Student: The target is peptide deformylase from Dictyoglomus thermophilum, with this sequence: MIREIRKVGDPILKTKAKKVEKIDEKVKELARDMIETMKFCNGVGLAAPQVGESLRIIVVDYEDNPIVLINPEIIEMSGEELDYEGCLSVPGVEVPVKRAERIVFKAQDLDGRTKKYRAKGLLARVVQHEVDHLDGMLILDRAVEETLKTEEK

The starting design is a minibinder of 71 residues: GPSPEELARMARLRASIRNLQSFVEQLEEILRRLREAGNPADAAQMAELEEVIEFYEEQIRFLQEMLRALQ

Modelled complex:
């Protein structure tokens, strides 16, 4: 089922999401809906607060292969990269955000197995972006000041 | 007169402006309702809405100036 994307100004986006204690059918249904919603919106990532659920669940699309990550936790960060990010919850704008270039993170899959992941580049950026949503952070909270880009339009 | 490419760019700018204005109207409606309710628990949400509206208004003004420059 496609779920409504919550937009900036909704308090759920500023609330720290709760850990998933049990991966039951409700959690599995939410994960399926999040994948469907992400694909419908042509997004590369989605966090449960963005669909009105204050739970620590994210989905990330890697080359048309969606991955469900429950209780994700970034363990290591290295490098630094500045790039522009948009967000389904902050429509019509992109802002410059500094992220770690490489990360190591752990998360549970839908079977409850904890797995360790290494990511770099775009995938690392997307995971960091979605984990921020779980902590009530938006790209507007991360935006850095940058020289105007008028010459590149 | 403007080239076909310039006309397409102006159309995209007008659509972008319209979409941002519509979103600002939605945020303003939420803010209005919160102000009428007068609940102190909403203070942080109201402050965020005011800042976000101001940010979007600046983006709209920037796009309107770009559109004017193409005309």
């Amino acid at each position: 089922m496609i779920r409504e994307i919550r937009k900036v100004g909704d308090p759920i986006l500023k609330t720290k999401a709760k850990k998933v204690e049990k991966i039951d059918e409700k959690v599995k249904e939410l994960a399926r809906d999040m994948i469907e919603t992400m694909k419908f919106c042509n997004g590369v990532g989605l966090a449960a607060p963005q669909v009105g659920e204050s739970l620590r669940i994210i989905v990330v699309d890697y080359e048309d292969n969606p991955i469900v990550l429950i209780n994700p936790e970034i363990i290591e960060m290295s490098g630094e990269e500045l790039d522009y990010e948009g967000c389904l919850s902050v429509p019509g704008v992109e802002v410059p955000v500094k992220r770690a270039e490489r990360i190591v993170f752990k998360a549970q899959d839908l079977d409850g197995r904890t797995k360790k992941y290494r990511a770099k580049g775009l995938l690392a950026r997307v995971v960091q972006h979605e984990v921020d949503h779980l902590d009530g952070m938006l790209i507007l909270d991360r935006a850095v000041e940058e020289t105007l880009k008028t010459e590149e339009k | 007169g403007p080239s076909p490419e310039e006309l397409a760019r102006m159309a995209r700018l007008r659509a972008s402006i319209r979409n941002l204005q519509s979103f600002v109207e939605q945020l303003e409606e939420i803010l209005r309702r919160l102000r009428e309710a007068g609940n102190p628990a909403d203070a942080a949400q109201m402050a965020e809405l005011e800042e976000v509206i101001e940010f979007y208004e600046e983006q709209i003004r920037f796009l309107q100036e770009m559109l004017r420059a193409l005309q």

How does it sit on the target?

Tutor: The structures and binding effects we discuss all come from computer models, and none is measured. From the binder's first helix, Leu20 rests on target Gly92, and Phe23 meets target Lys7, Val8 and Pro91.

Along the second helix, Gln45 hydrogen-bonds to the backbone of target Gly9 and touches Pro11. Binder Glu48, Leu49 and Val52 lie against target Lys14, Gly9 and Val8, respectively. Further along, Phe55 covers target Val93 and Leu140, Tyr56 sits on target Pro91 and Val93 and hydrogen-bonds to the proline's backbone, and Phe62 reaches target Thr150.

Student: With that as the working design, what does R9Q do?

Tutor: The variant is predicted to bind much more weakly. Binder Arg9, in the first helix, has no stable target contact, yet with glutamine there the binder cannot be placed reliably. The change removes a positive charge, but the contacts do not explain the result.

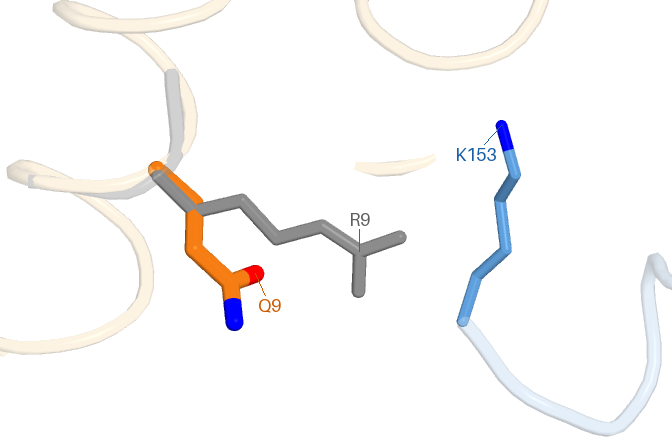
R9Q overlaid on the earlier pose near target Lys153, with the old side chain gray, the new one orange and the target blue. Each close-up shows one of several predicted models, with close polar atoms joined by dashes; the text goes by what most predictions agree on, which may be fewer bonds.

Student: What about Y56R, in the second helix?

Tutor: Its predicted effect is negative. Tyrosine offers a ring to target Pro91 and Val93, plus the backbone hydrogen bond, whereas arginine leaves the pose uncertain. A flexible, charged side chain probably suits this nonpolar patch less well.

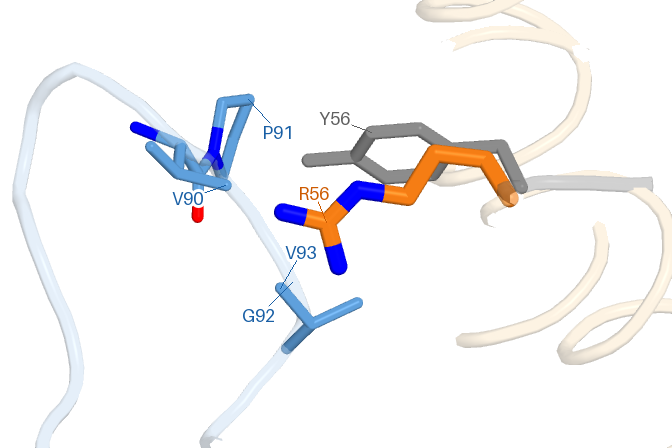
Y56R overlaid on the earlier pose, with target Val90, Pro91, Gly92 and Val93.

Student: And F62S?

Tutor: Predicted binding is far weaker. Binder Phe62 leans on target Thr150, and the serine variant has no dependable placement. Small, polar serine presumably cannot replace the ring's packing surface.

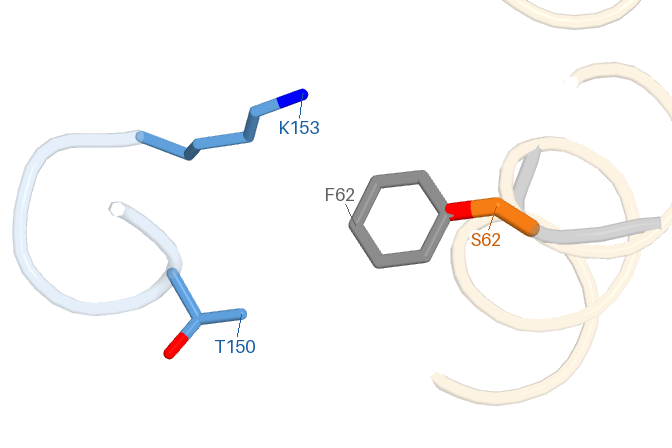
F62S on the earlier pose, beside target Thr150 and Lys153.

Student: How does Q59E fare?

Tutor: It has a strongly negative predicted effect. Binder Gln59 only grazes target Val93, but glutamate leaves the binding position unresolved. The two side chains are similar in size, which suggests that the negative charge is the problem.

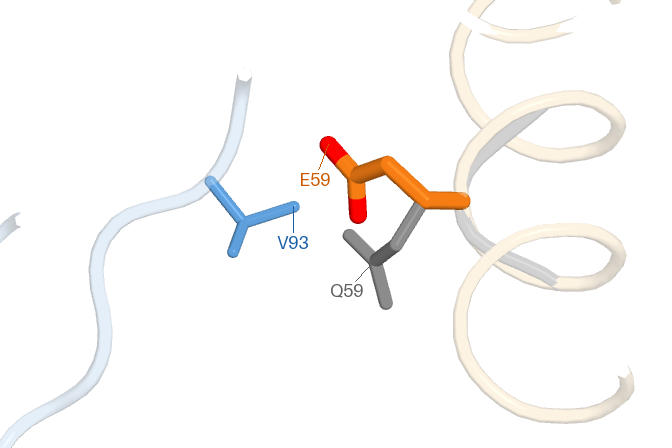
Q59E on the earlier pose, next to target Val93.

Student: What happens with L20A?

Tutor: This variant is expected to bind much more weakly. Binder Leu20 covers target Gly92, while alanine yields no trustworthy pose. Glycine leaves its backbone open to packing, and alanine may be too short to reach it.

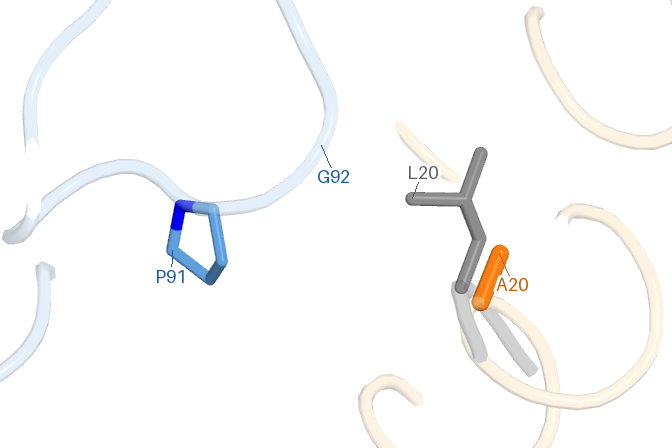
L20A on the earlier pose, with target Pro91 and Gly92.

Student: What does E51K do?

Tutor: It is predicted to bind more tightly and becomes the working design. Neither glutamate nor lysine holds a steady target contact at this second-helix position, so no direct interaction explains the gain. Reversing the charge may improve longer-range electrostatics.

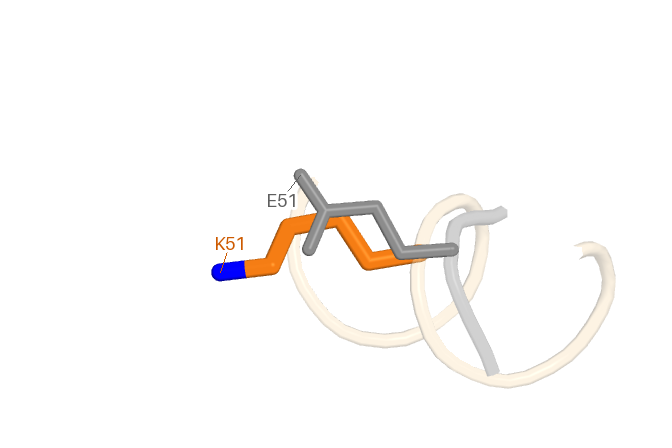
E51K, with no target residue close enough to be drawn.

Student: And L49F on that background?

Tutor: The predicted effect is strongly negative. Binder Leu49 fits against target Gly9, but with phenylalanine the complex is poorly defined. A larger, rigid ring may not fit so close to the target backbone.

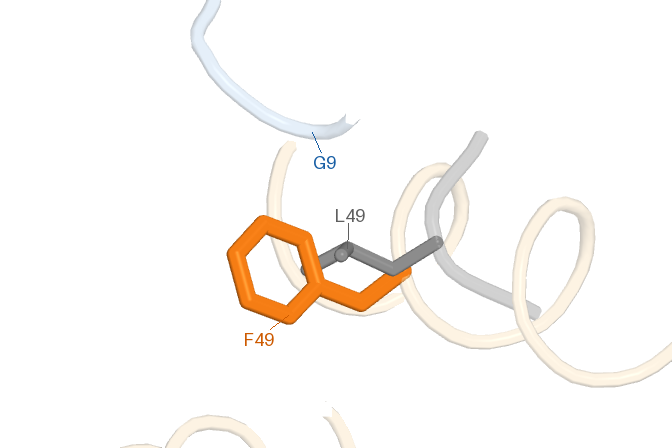
L49F beside target Gly9.

Student: What about Q59L+L63S?

Tutor: Predicted binding is essentially unchanged, so neither change is kept. Binder position 59 trades a light touch on target Val93 for packing against Thr150. Ser63 also brushes that threonine, whereas Leu63 has no lasting contact. The changes could each be neutral or could offset one another.

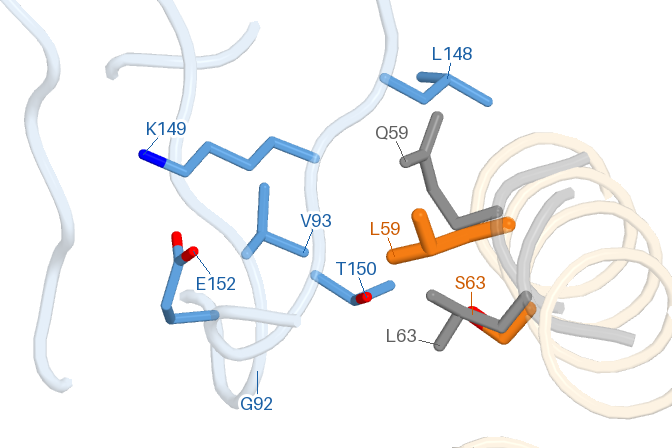
Q59L+L63S with nearby target residues, including Val93 and Thr150.

Student: And L63R alone?

Tutor: Its predicted effect is positive, and it joins the working design. Unlike leucine, binder Arg63 lightly touches target Gly92, Val93 and Glu152. Elsewhere, binder Lys51 gains a salt bridge to target Asp141. Better charge matching with these acidic residues is a plausible reason.

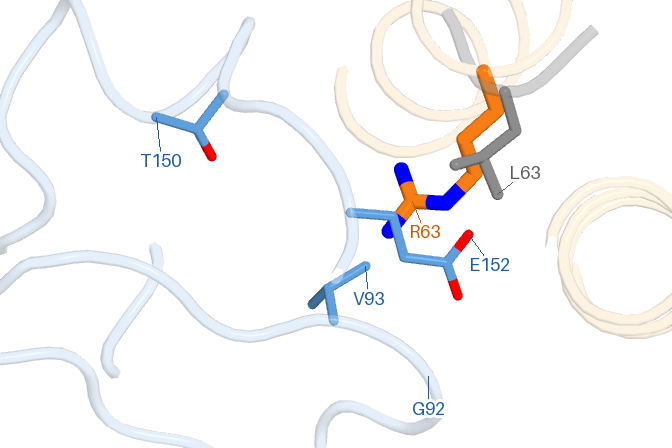
L63R with target Gly92, Val93, Thr150 and Glu152.

Student: How does L49R compare with that?

Tutor: It is predicted to bind more weakly. Arginine still lies on target Gly9, but binder Gln45 loses its hydrogen bond to that glycine. The Lys51 salt bridge goes too, as does a contact between binder Phe55 and target Val95. Together with L49F, this suggests that side chains larger than leucine disturb the fit here.

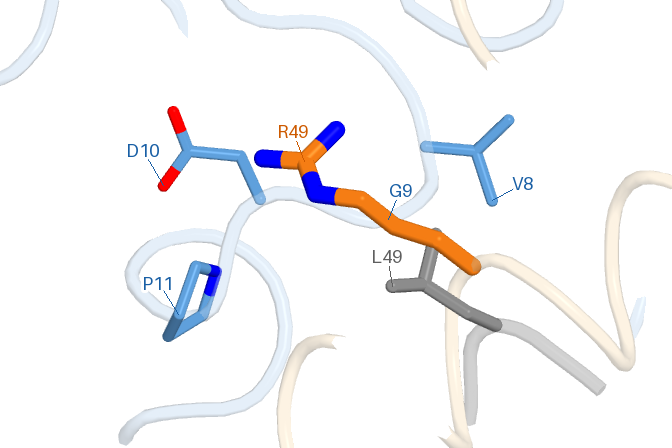
L49R with target Val8, Gly9, Asp10 and Pro11.

Student: What does S16R do in the first helix?

Tutor: The modelled binding is much weaker. Binder Ser16 has no regular partner, while arginine forms a salt bridge with target Glu152, and binder Met66 gains contact with that glutamate too. These contacts do not explain the loss: an added salt bridge is no guarantee of improvement.

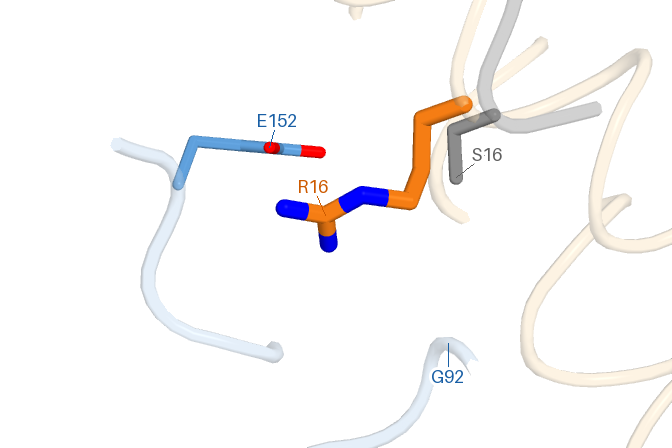
S16R with target Gly92 and Glu152.

Student: And K51R?

Tutor: Tighter binding is predicted, so Arg51 is carried forward. It keeps the salt bridge to target Asp141, although it also approaches the positive charge of target Lys14. Arginine's broad guanidinium group may engage the aspartate well enough to outweigh that repulsion.

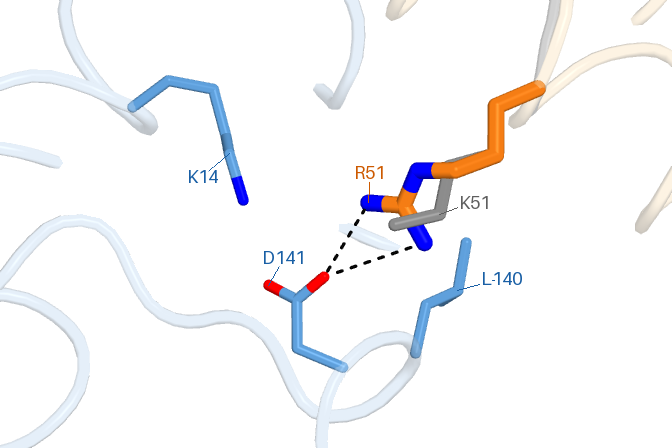
K51R with target Lys14, Leu140 and Asp141.

Student: What follows from Q59A?

Tutor: The predicted effect is about neutral, and Gln59 stays. In the working design it rests against target Val93, whereas alanine only skims Val93 and Leu148. Binder Phe55, Glu58 and Phe62 gain contact with target Leu148, perhaps compensating. Glutamine thus seems replaceable, which supports charge as the trouble with Q59E.

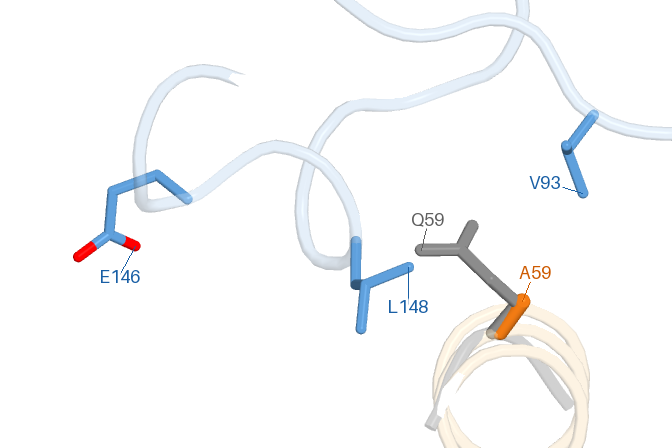
Q59A with target Val93, Glu146 and Leu148.

Student: What about Y56F?

Tutor: That variant is predicted to bind far more weakly. Phenylalanine retains tyrosine's current contact with target Val90 but loses both the packing on Val93 and the hydrogen bond to the Pro91 backbone. Only a hydroxyl is removed, so that group probably anchors the ring.

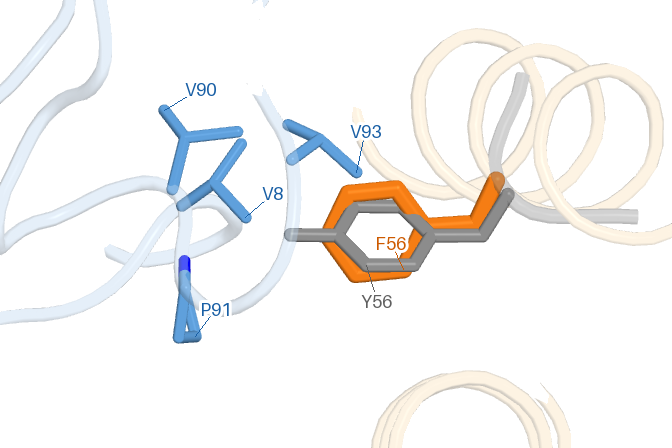
Y56F with target Val8, Val90, Pro91 and Val93.

Student: How does L27F+E58R fare?

Tutor: The pair has a positive predicted effect, and both enter the working design. In the first helix, Phe27 settles against target Val8, which leucine hardly reaches. Position 58 has no persistent contact before or after. The pose shifts: binder Arg51 gains packing on target Leu140, and binder Phe62 on target Glu146 and Thr147, while binder Phe23 leaves target Lys7 and Val8. The larger ring, the charge reversal or both could be responsible, since neither change is seen alone.

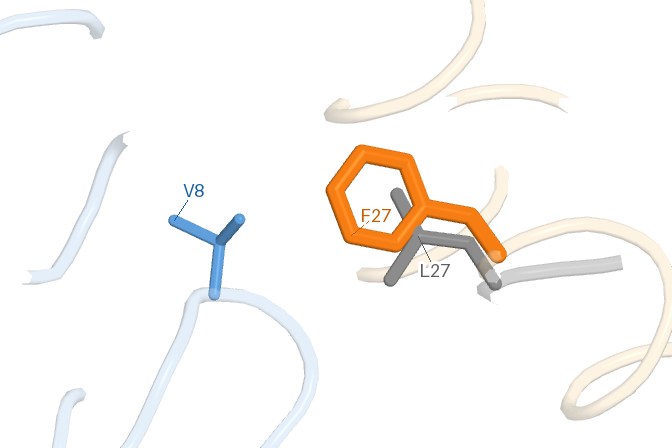
L27F beside target Val8.

Student: And L20R?

Tutor: Much weaker binding is predicted. Leucine's seat on target Gly92 gives way to an uncertain pose. Since alanine also fares badly, this position seems to need both reach and nonpolar character.

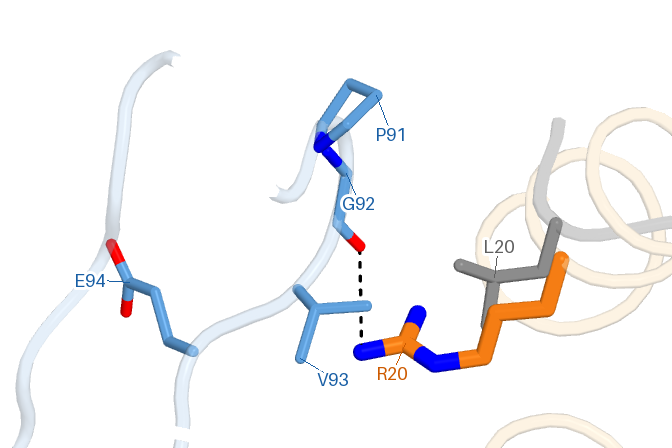
L20R with target Pro91, Gly92, Val93 and Glu94.

Student: What does F55Y do?

Tutor: The predicted effect is negative. Binder Phe55 spans target Val93, Val95 and Leu140, and tyrosine loses Val95. Binder Arg51 also comes off target Leu140, and binder Phe62 off target Glu146 and Thr147. The added hydroxyl may be hard to accommodate in this hydrophobic patch.

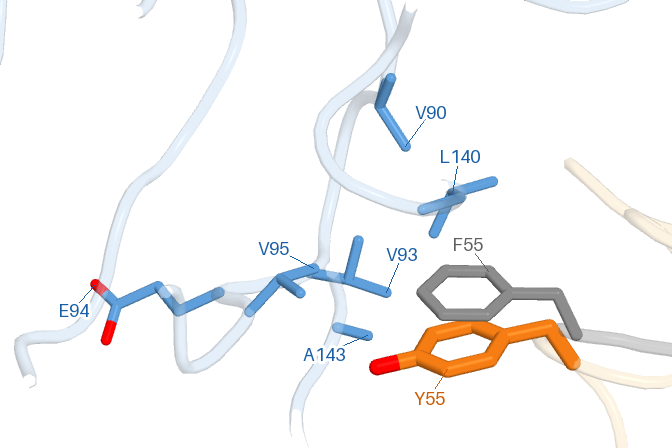
F55Y among target residues including Val93, Val95 and Leu140.

Student: And F55L?

Tutor: It is expected to bind far more weakly. Leucine retains only target Leu140, and the binder shifts. Binder Arg51, Gln59 and Phe62 lose their packing on target Leu140, Val93 and Glu146, respectively. Being hydrophobic is apparently insufficient without the ring's breadth.

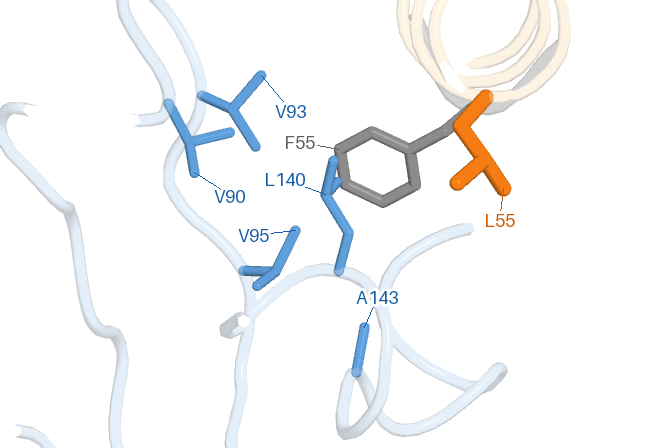
L55 in place of Phe55, the F55L change, with target Val90, Val93, Val95, Leu140 and Ala143.

Student: Which design ranks best overall?

Tutor: The one carrying L27F+E51R+E58R+L63R relative to the start. It is predicted to bind much more tightly than the starting design, and its interface is modelled with confidence. Its sequence is: GPSPEELARMARLRASIRNLQSFVEQFEEILRRLREAGNPADAAQMAELERVIEFYERQIRFRQEMLRALQ

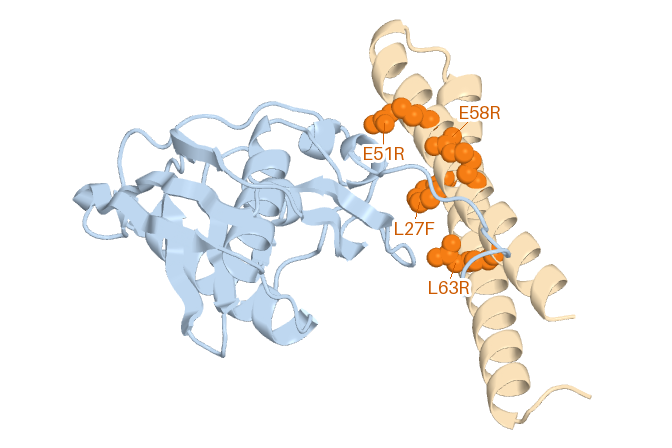
The whole final complex, with the target pale blue, the binder pale orange and the side chains that differ from the start as orange spheres.

Student: So what does this target want from a binder?

Tutor: The predictions favor closely fitted packing over its loops. At the center are binder Phe55, an unmodified aromatic ring across target Val93, Val95 and Leu140, and binder Tyr56, with its hydrogen bond to the target Pro91 backbone. Leucines at binder positions 20 and 49 suit target Gly92 and Gly9, and a large ring at 62 lies along target Glu146 to Leu148. The best design also has Phe27 on target Val8 and retains the Gln45 hydrogen bond, though neither contribution is isolated.

Around that core, the predictions favor arginine at binder position 51, opposite target Asp141, and at 63, near target Glu152. Positive charge is not a general remedy, since they disfavor arginine at 16, 20, 49 and 56. They also argue against glutamate at the otherwise tolerant position 59, glutamine in place of Arg9, extra bulk at 49, smaller side chains at 20, 55 or 62, and adding a hydroxyl at 55 or removing the one at 56.